# Side-chain replacements in a nanobody designed against RecU

The target was the Holliday junction resolvase RecU.

Target sequence: MEVIVMDDSLLGKKAEAKIKEWLDRPQDGYCFDRIPDQMTGFYGSKNICDFTLYIYPNKYYIESKATWQDRFDFSMLTEKQHTGLTEKSKIYGVYGVVIVLFATYKRAIVIDIREINRLIQSGRKSINIKTMDKIGLQYHEIETIPSRKELLDYTGGFQL

Starting nanobody, numbered sequentially rather than by an antibody scheme: EVQLVESGGGLVQAGGSLRLSCAASGSISRILVIGWYRQAPGKQRVVVASILLLDIIYYSNSVKGRFTISRDNAKNTVYLQMNSLKPEDTAVYYCWLRKFSGTDYWGQGTQVTVSS

Folding the sequences together gives this model.
Amino acid sequence: MEVIVMDDSLLGKKAEAKIKEWLDRPQDGYCFDRIPDQMTGFYGSKNICDFTLYIYPNKYYIESKATWQDRFDFSMLTEKQHTGLTEKSKIYGVYGVVIVLFATYKRAIVIDIREINRLIQSGRKSINIKTMDKIGLQYHEIETIPSRKELLDYTGGFQL
Amino acid sequence: EVQLVESGGGLVQAGGSLRLSCAASGSISRILVIGWYRQAPGKQRVVVASILLLDIIYYSNSVKGRFTISRDNAKNTVYLQMNSLKPEDTAVYYCWLRKFSGTDYWGQGTQVTVSS
Repeated sequence: MEVIVMDDSLLGKKAEAKIKEWLDRPQDGYCFDRIPDQMTGFYGSKNICDFTLYIYPNKYYIESKATWQDRFDFSMLTEKQHTGLTEKSKIYGVYGVVIVLFATYKRAIVIDIREINRLIQSGRKSINIKTMDKIGLQYHEIETIPSRKELLDYTGGFQL
Repeated sequence: EVQLVESGGGLVQAGGSLRLSCAASGSISRILVIGWYRQAPGKQRVVVASILLLDIIYYSNSVKGRFTISRDNAKNTVYLQMNSLKPEDTAVYYCWLRKFSGTDYWGQGTQVTVSS
């Protein structure tokens, strides 16, 4: 099993910043919030994801993940993230999604948590960017502009 | 460390029923999915039925409508009720558990044989 051995915290941080830049566009019928990192003490609460987005009439709970590998392991979702996204997705008009940046390939995809759950129940542990179309993965790809720093620069809209 | 022990297998005539049990013990917290695989002679092990987090249930197409998966949290036991059994259901049935960490655990298997 290959795992990311490079500076994943920096990659994840850069991916979150790009997603915020892409999604944080105030307008009527559109509400984007970044959920702060885990707080300590009596007033904090644990987070199920990085962002929420409301685009009338739909609400999205969005977790971002990034990897240098050709594979996204589902164990990269914490128990709280996985359970929380799944619970929210049971509500009509509410979506739990994971945005996966495959940094080496300069590609980012949006996957509904229900599709991840289907793959787990069929025995899979991961999504491989090279074979995901062959297995019939349902996803949306985010249009990207190549970056010299291997950061995503999104010019398209968020599509689900 | 998780131990899974299957029971309830055996020989049954076509059209009959069996109930498999899987008792889980050890470090049984943080379970992502628990369920059943089967392996017919000369074939690969395949998923039959499973219970994912929040009690989301899956059945393979070959067993839908005939098999029912359930669990008893007080006994840490998962069941597979197998009705309308066919010779094609003959296999070793394995209990399977995956934790949120991605780690899989397997039972030793229980033989189910369905005769004509």

All structures and outcomes here were computed, with effects judged at the predicted interface rather than measured.

## 1. L53M

Leu53, in the nanobody's CDR2, lay against the target's helical residues His82, Thr83 and Thr86. The mutant was predicted to bind better and became the parent sequence. Met53 touched the same residues, so the contacts alone did not explain the gain, though its longer, flexible chain may have fitted the helix more closely.

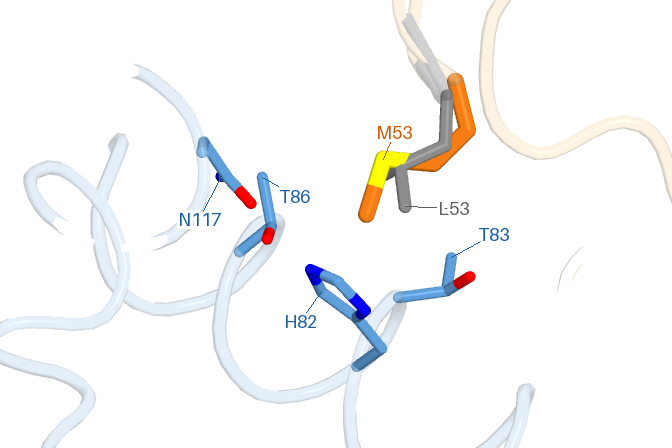
L53M beside target His82, Thr83 and Thr86, with the old side chain gray, the new one orange and the target's residues blue. Only one of the repeated predictions is pictured each time, with dashes for its possible hydrogen bonds; only those that persist from model to model count as bonds in the text.

## 2. M53Y

The nanobody's Met53 rested on target His82, Thr83 and Thr86. Predicted affinity was about the same with tyrosine, so methionine stayed. Tyr53 touched only Thr83, while the nanobody's Tyr58 reached target Ser122 and its Phe100 reached Thr83. Gains and losses may have cancelled.

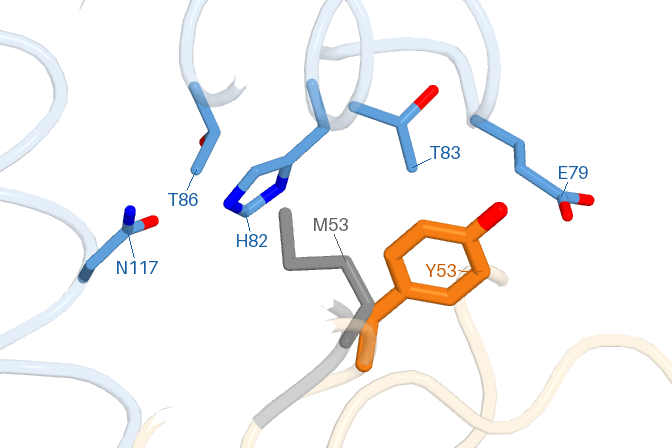
M53Y near target His82, Thr83, Thr86 and Asn117.

## 3. R30Q+L32F+G102K

In CDR1, Arg30 formed a salt bridge with target Glu79, and Leu32 touched target Ile120. In CDR3, Gly102 made a backbone hydrogen bond to target Lys125. This mutant was expected to be a far weaker binder and was dropped. It could not be placed reliably on RecU. Crowding by Phe32 or repulsion between Lys102 and target Lys125 was conceivable, but no replacement could be singled out.

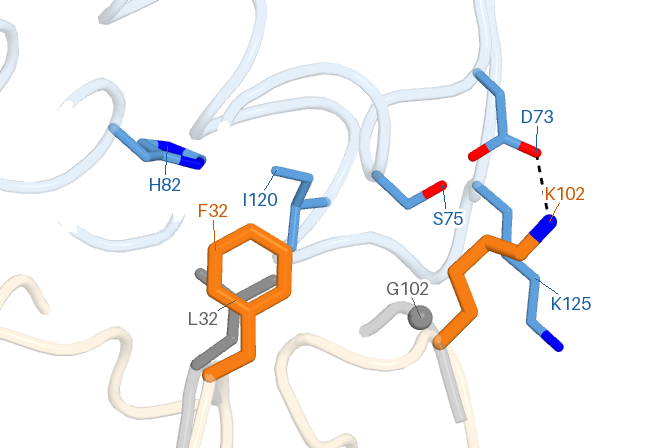
L32F and G102K with target Ser75, His82, Ile120 and Lys125.

## 4. R30G+M53Y+Y58W

The nanobody's Arg30 paired with target Glu79, its Met53 lay on His82, Thr83 and Thr86, and its Tyr58, in CDR2, leaned on Gln121. Together, the replacements were predicted to boost binding, and all were carried forward.

Gly30 had no lasting contact, but Tyr53 now covered methionine's former patch and hydrogen-bonded to target His82 and Asn117. Trp58 spread its larger ring over target Gln121 and Ser122. The nanobody's Asp55 gained a salt bridge with target Lys90, despite approaching the like-charged Glu87, while its Leu54 lost contacts. Since M53Y alone had been neutral, any benefit from tyrosine probably depended on the accompanying changes.

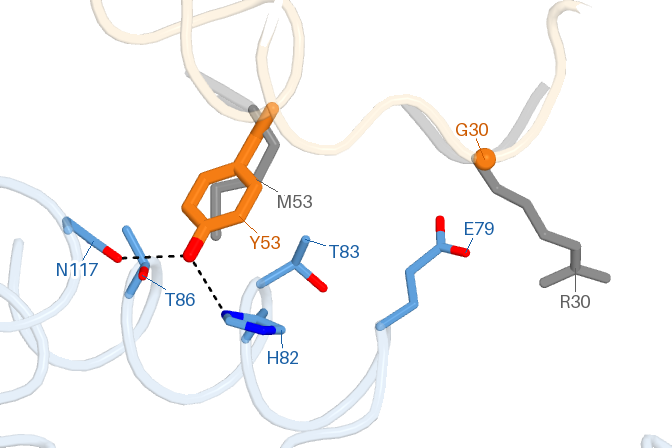
M53Y and R30G with target Glu79, His82, Thr83, Thr86 and Asn117.

## 5. I57V

Ile57 of CDR2 only grazed target Gln121. The mutant performed much like the parent sequence in silico and was not kept. Val57 was equally peripheral, which suggested that the missing methyl group had contributed little.

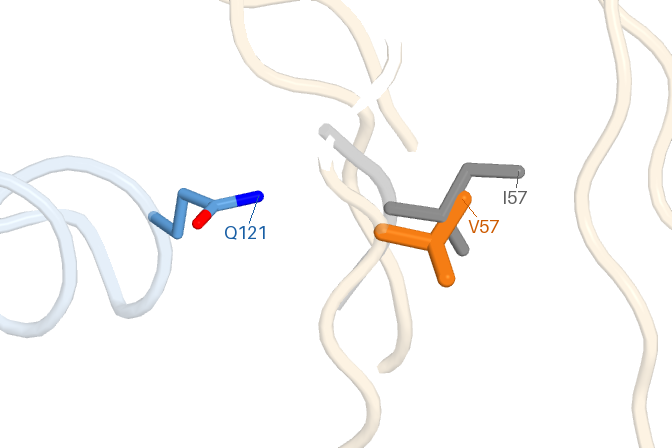
I57V next to target Gln121.

## 6. S50G

Ser50, in CDR2, hydrogen-bonded to target Gln121, with the side chain and backbone of each taking part. Predicted affinity was far lower with glycine, and serine was retained. Gly50 held no stable contact. Removing the hydroxyl, and perhaps loosening the backbone, apparently cost the nanobody a polar anchor.

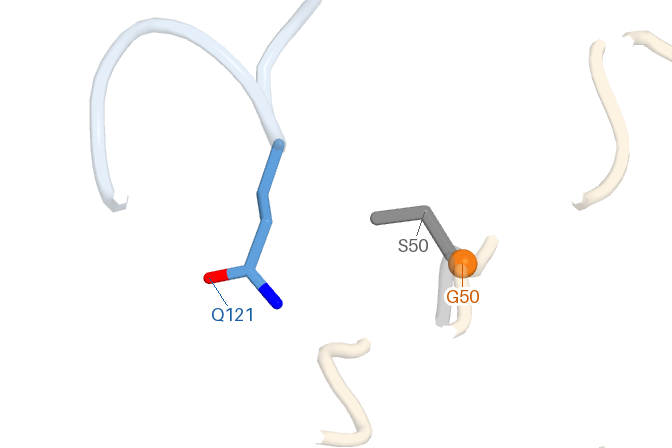
S50G next to target Gln121.

## 7. F100L

The ring of Phe100, in CDR3, lay across target Glu79, His82 and Thr83. The mutant was predicted to bind worse and was set aside. Leu100 reached only Glu79, and the nanobody's Tyr53 lost touch with target Thr86. Leucine, though hydrophobic, probably lacked the broad, flat face needed to span this surface.

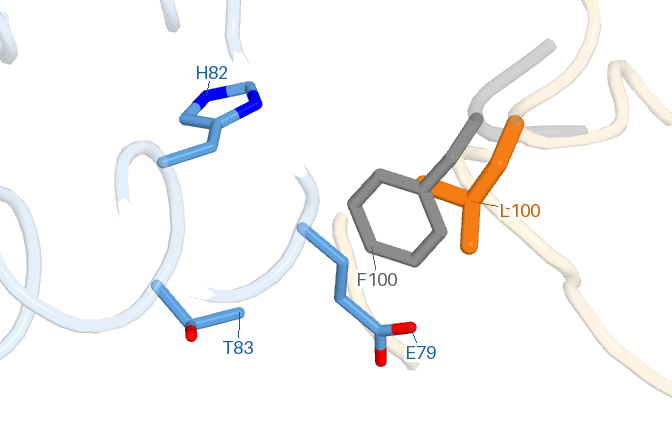
F100L with target Glu79, His82 and Thr83.

## 8. Y53L

The nanobody's Tyr53 hydrogen-bonded to target His82 and Asn117 and covered His82, Thr83 and Thr86. Restoring leucine was predicted to diminish binding greatly, so tyrosine stayed.

The nanobody shifted, bringing Leu53 against target Trp22 and Ile55, with a backbone hydrogen bond to target Tyr60. Its Asp55 lost the salt bridge to target Lys90. Leucine had occupied the original site in the starting design, so the pose had likely come to depend on tyrosine after the replacements at positions 30 and 58.

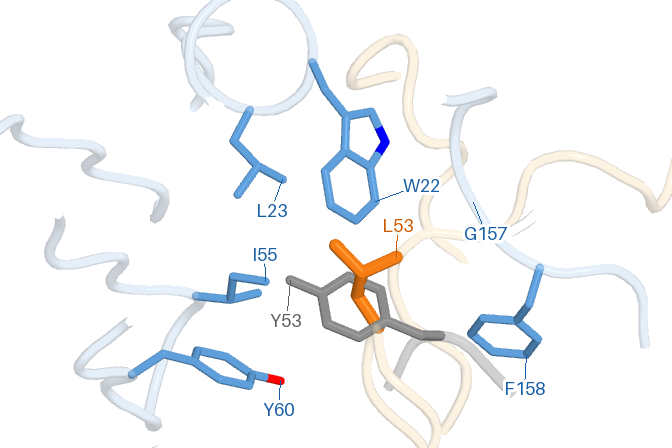
Y53L near target Trp22, Ile55 and Tyr60, with the old binder laid onto the new pose.

## 9. S50N

The nanobody's Ser50 was hydrogen-bonded to target Gln121. Asparagine left predicted affinity essentially unchanged and was not adopted. Asn50 still bonded to the side chain and backbone of Gln121, although the nanobody's Trp58 and Trp96 lost contact with target Ser122 and Gly123, respectively. Set beside the glycine result, this suggested that the position needed a hydrogen-bonding side chain, not necessarily serine.

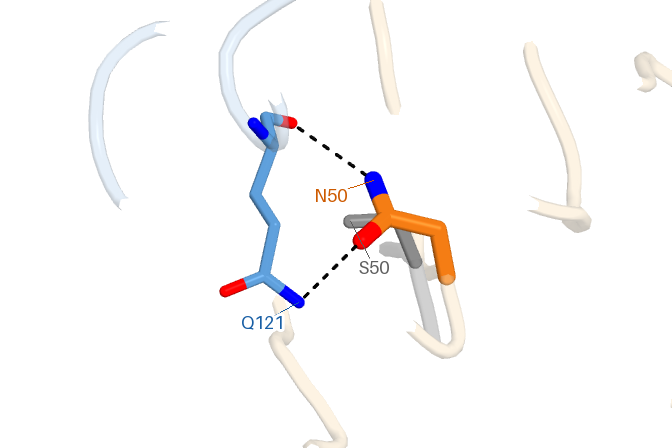
S50N next to target Gln121.

## 10. I51S+Y53F+G102S

Ile51 of CDR2 brushed target Gln121, Tyr53 bonded to target His82 and Asn117, and Gly102 bonded through its backbone to target Lys125. The mutant underperformed badly in silico and was discarded.

Ser51 remained marginal. Phe53 kept the ring's packing but, lacking a hydroxyl, lost the hydrogen bonds. Ser102 merely skimmed target Ser75 and Lys125. The missing bonds were a plausible cause, though the replacements were not tested separately.

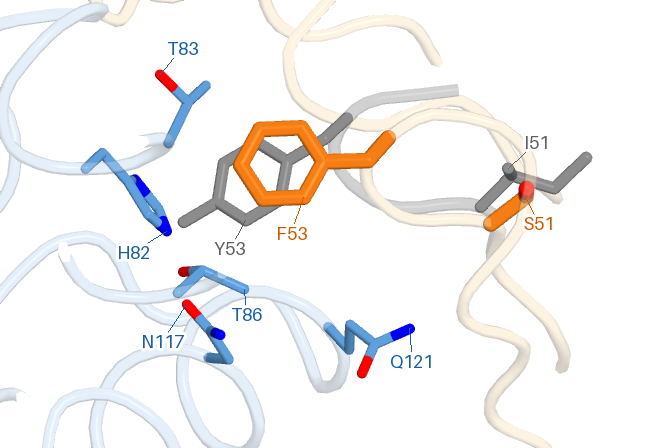
Y53F and I51S with target His82, Thr83, Thr86, Asn117 and Gln121.

## 11. I28L+L54G+F100Y

Neither Ile28 in CDR1 nor Leu54 in CDR2 was in consistent contact with RecU, whereas Phe100 rested on target Glu79, His82 and Thr83. This mutant was expected to be a stronger binder and became the parent sequence.

Leu28 and Gly54 also made no lasting contact, and Tyr100 touched Glu79 and His82 but not Thr83. These contacts offered no clear explanation. Glycine may have eased the CDR2 turn, or tyrosine may have suited the polar surface, but neither was isolated.

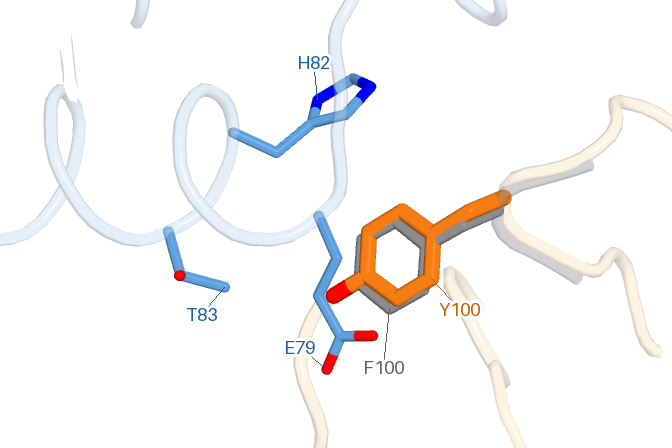
F100Y with target Glu79, His82 and Thr83.

## 12. G102V

The backbone of the nanobody's Gly102 hydrogen-bonded to target Lys125. Predicted affinity was lower with valine, so glycine remained. Val102 touched target Ser75 and gave up that bond, while the nanobody's Tyr53 exchanged its bonds to target His82 and Asn117 for one to Glu87. A branched side chain may have strained CDR3 and nudged the whole interface.

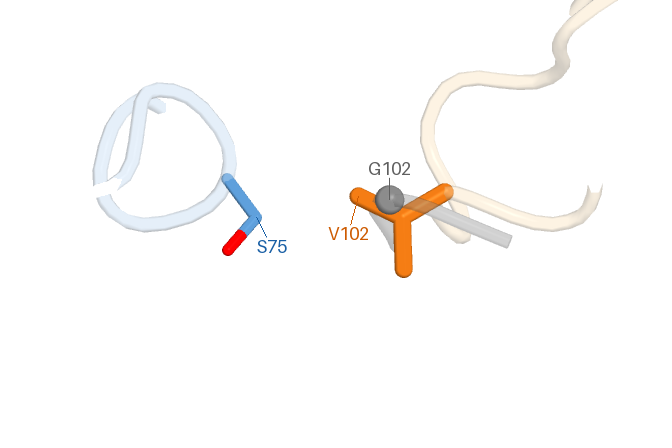
G102V next to target Ser75.

## 13. I51F+L52Q+S101L

The nanobody's Ile51 and Ser101 lightly touched target Gln121 and Ser75, respectively, while Leu52 of CDR2 nestled against target Asn117, Ile120 and Gln121. The mutant was predicted to bind much worse and was rejected.

Phe51 and Leu101 stayed peripheral. Gln52 kept leucine's contacts and added hydrogen bonds to target His82 and Asn117, but the nanobody's Tyr53 lost its hold on His82. Glutamine may have competed with tyrosine while putting a polar group beside the nonpolar Ile120, although the other replacements could also have contributed.

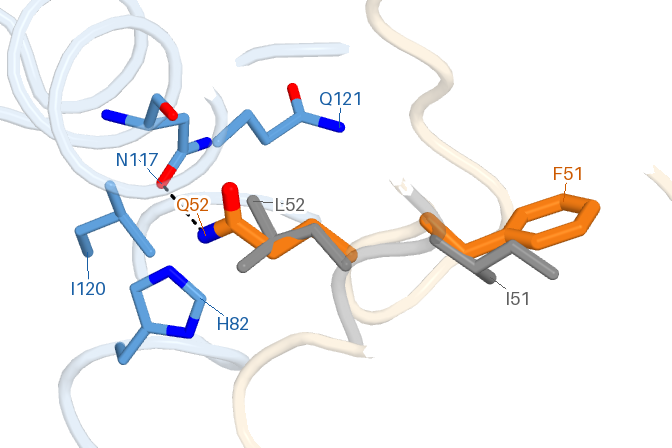
L52Q and I51F with target His82, Asn117, Ile120 and Gln121.

## 14. I56L+I57A+Y100G

In CDR2, Ile56 made a backbone hydrogen bond to target Gln121, which Ile57 grazed. In CDR3, Tyr100 lay on target Glu79 and His82. The combination was predicted to diminish binding sharply and was not carried forward.

Leu56 and Ala57 preserved their predecessors' contacts, but Gly100 only brushed target Ser75, and the nanobody's Tyr53 lost its bonds to target His82 and Asn117. Loss of the ring was the likeliest cause, though not an isolated one.

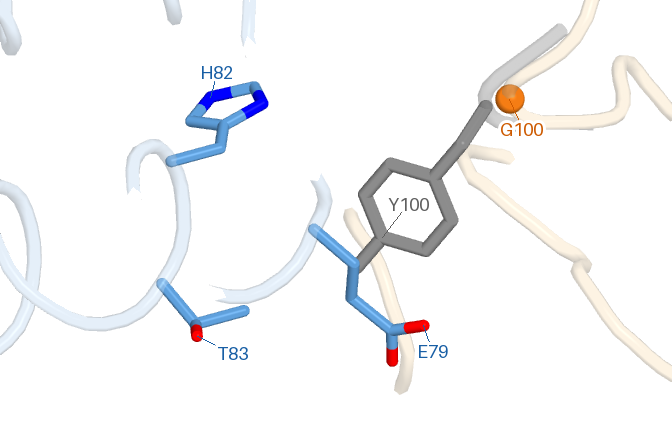
Y100G with target Glu79, His82 and Thr83.

## 15. Y100L

The nanobody's Tyr100 sat against target Glu79 and His82. With leucine, the mutant fell far short of the parent sequence in silico, and tyrosine was kept. Leu100 touched only Glu79, while the nanobody's Leu52 and Tyr53 lost contact with target Ile120 and Thr86, respectively. As with F100L, the result suggested that an aromatic ring here both covered His82 and steadied neighbouring contacts.

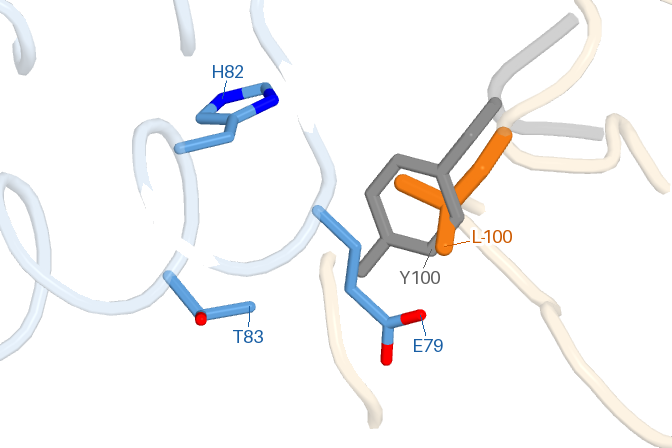
Y100L with target Glu79, His82 and Thr83.

## What the predictions favored

The best design was mutant 11, which differed from the start by I28L+R30G+L53Y+L54G+Y58W+F100Y. It was predicted to bind far better than the starting nanobody, with a confidently modelled interface.

Final sequence: EVQLVESGGGLVQAGGSLRLSCAASGSLSGILVIGWYRQAPGKQRVVVASILYGDIIWYSNSVKGRFTISRDNAKNTVYLQMNSLKPEDTAVYYCWLRKYSGTDYWGQGTQVTVSS

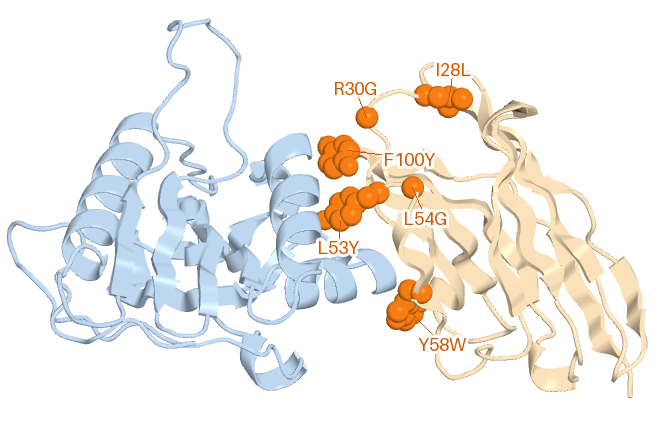
The final complex, with the target pale blue, the nanobody pale orange and side chains that differ from the start as orange spheres.

The predictions favored aromatic nanobody residues against the RecU helix bearing His82: phenylalanine or tyrosine at position 100 and, in the later designs, tyrosine at 53, whose hydroxyl could bond to target His82 and Asn117. Around target Gln121, they favored a small hydrogen-bonding side chain, serine or asparagine, at nanobody position 50. The best design also placed its nonpolar Leu32, Val33 and Leu52 on target Ile120, and its Trp58 over Gln121 and Ser122, though these were not tested individually.

At the target loop spanning Gly123 to Lys125, the favored design had CDR3 Arg98 bonded to the backbone, Asp104 paired with Lys125, and glycine at 102. Its Asp55 paired with target Lys90, whereas the original salt bridge to target Glu79 was dispensable in that combination.

The predictions argued against glycine at nanobody position 50, leucine at 100, valine at 102, and a return to leucine at 53 once the surrounding residues had changed. They also cautioned against combinations that added new hydrogen bonds while disturbing those of the nanobody's Tyr53.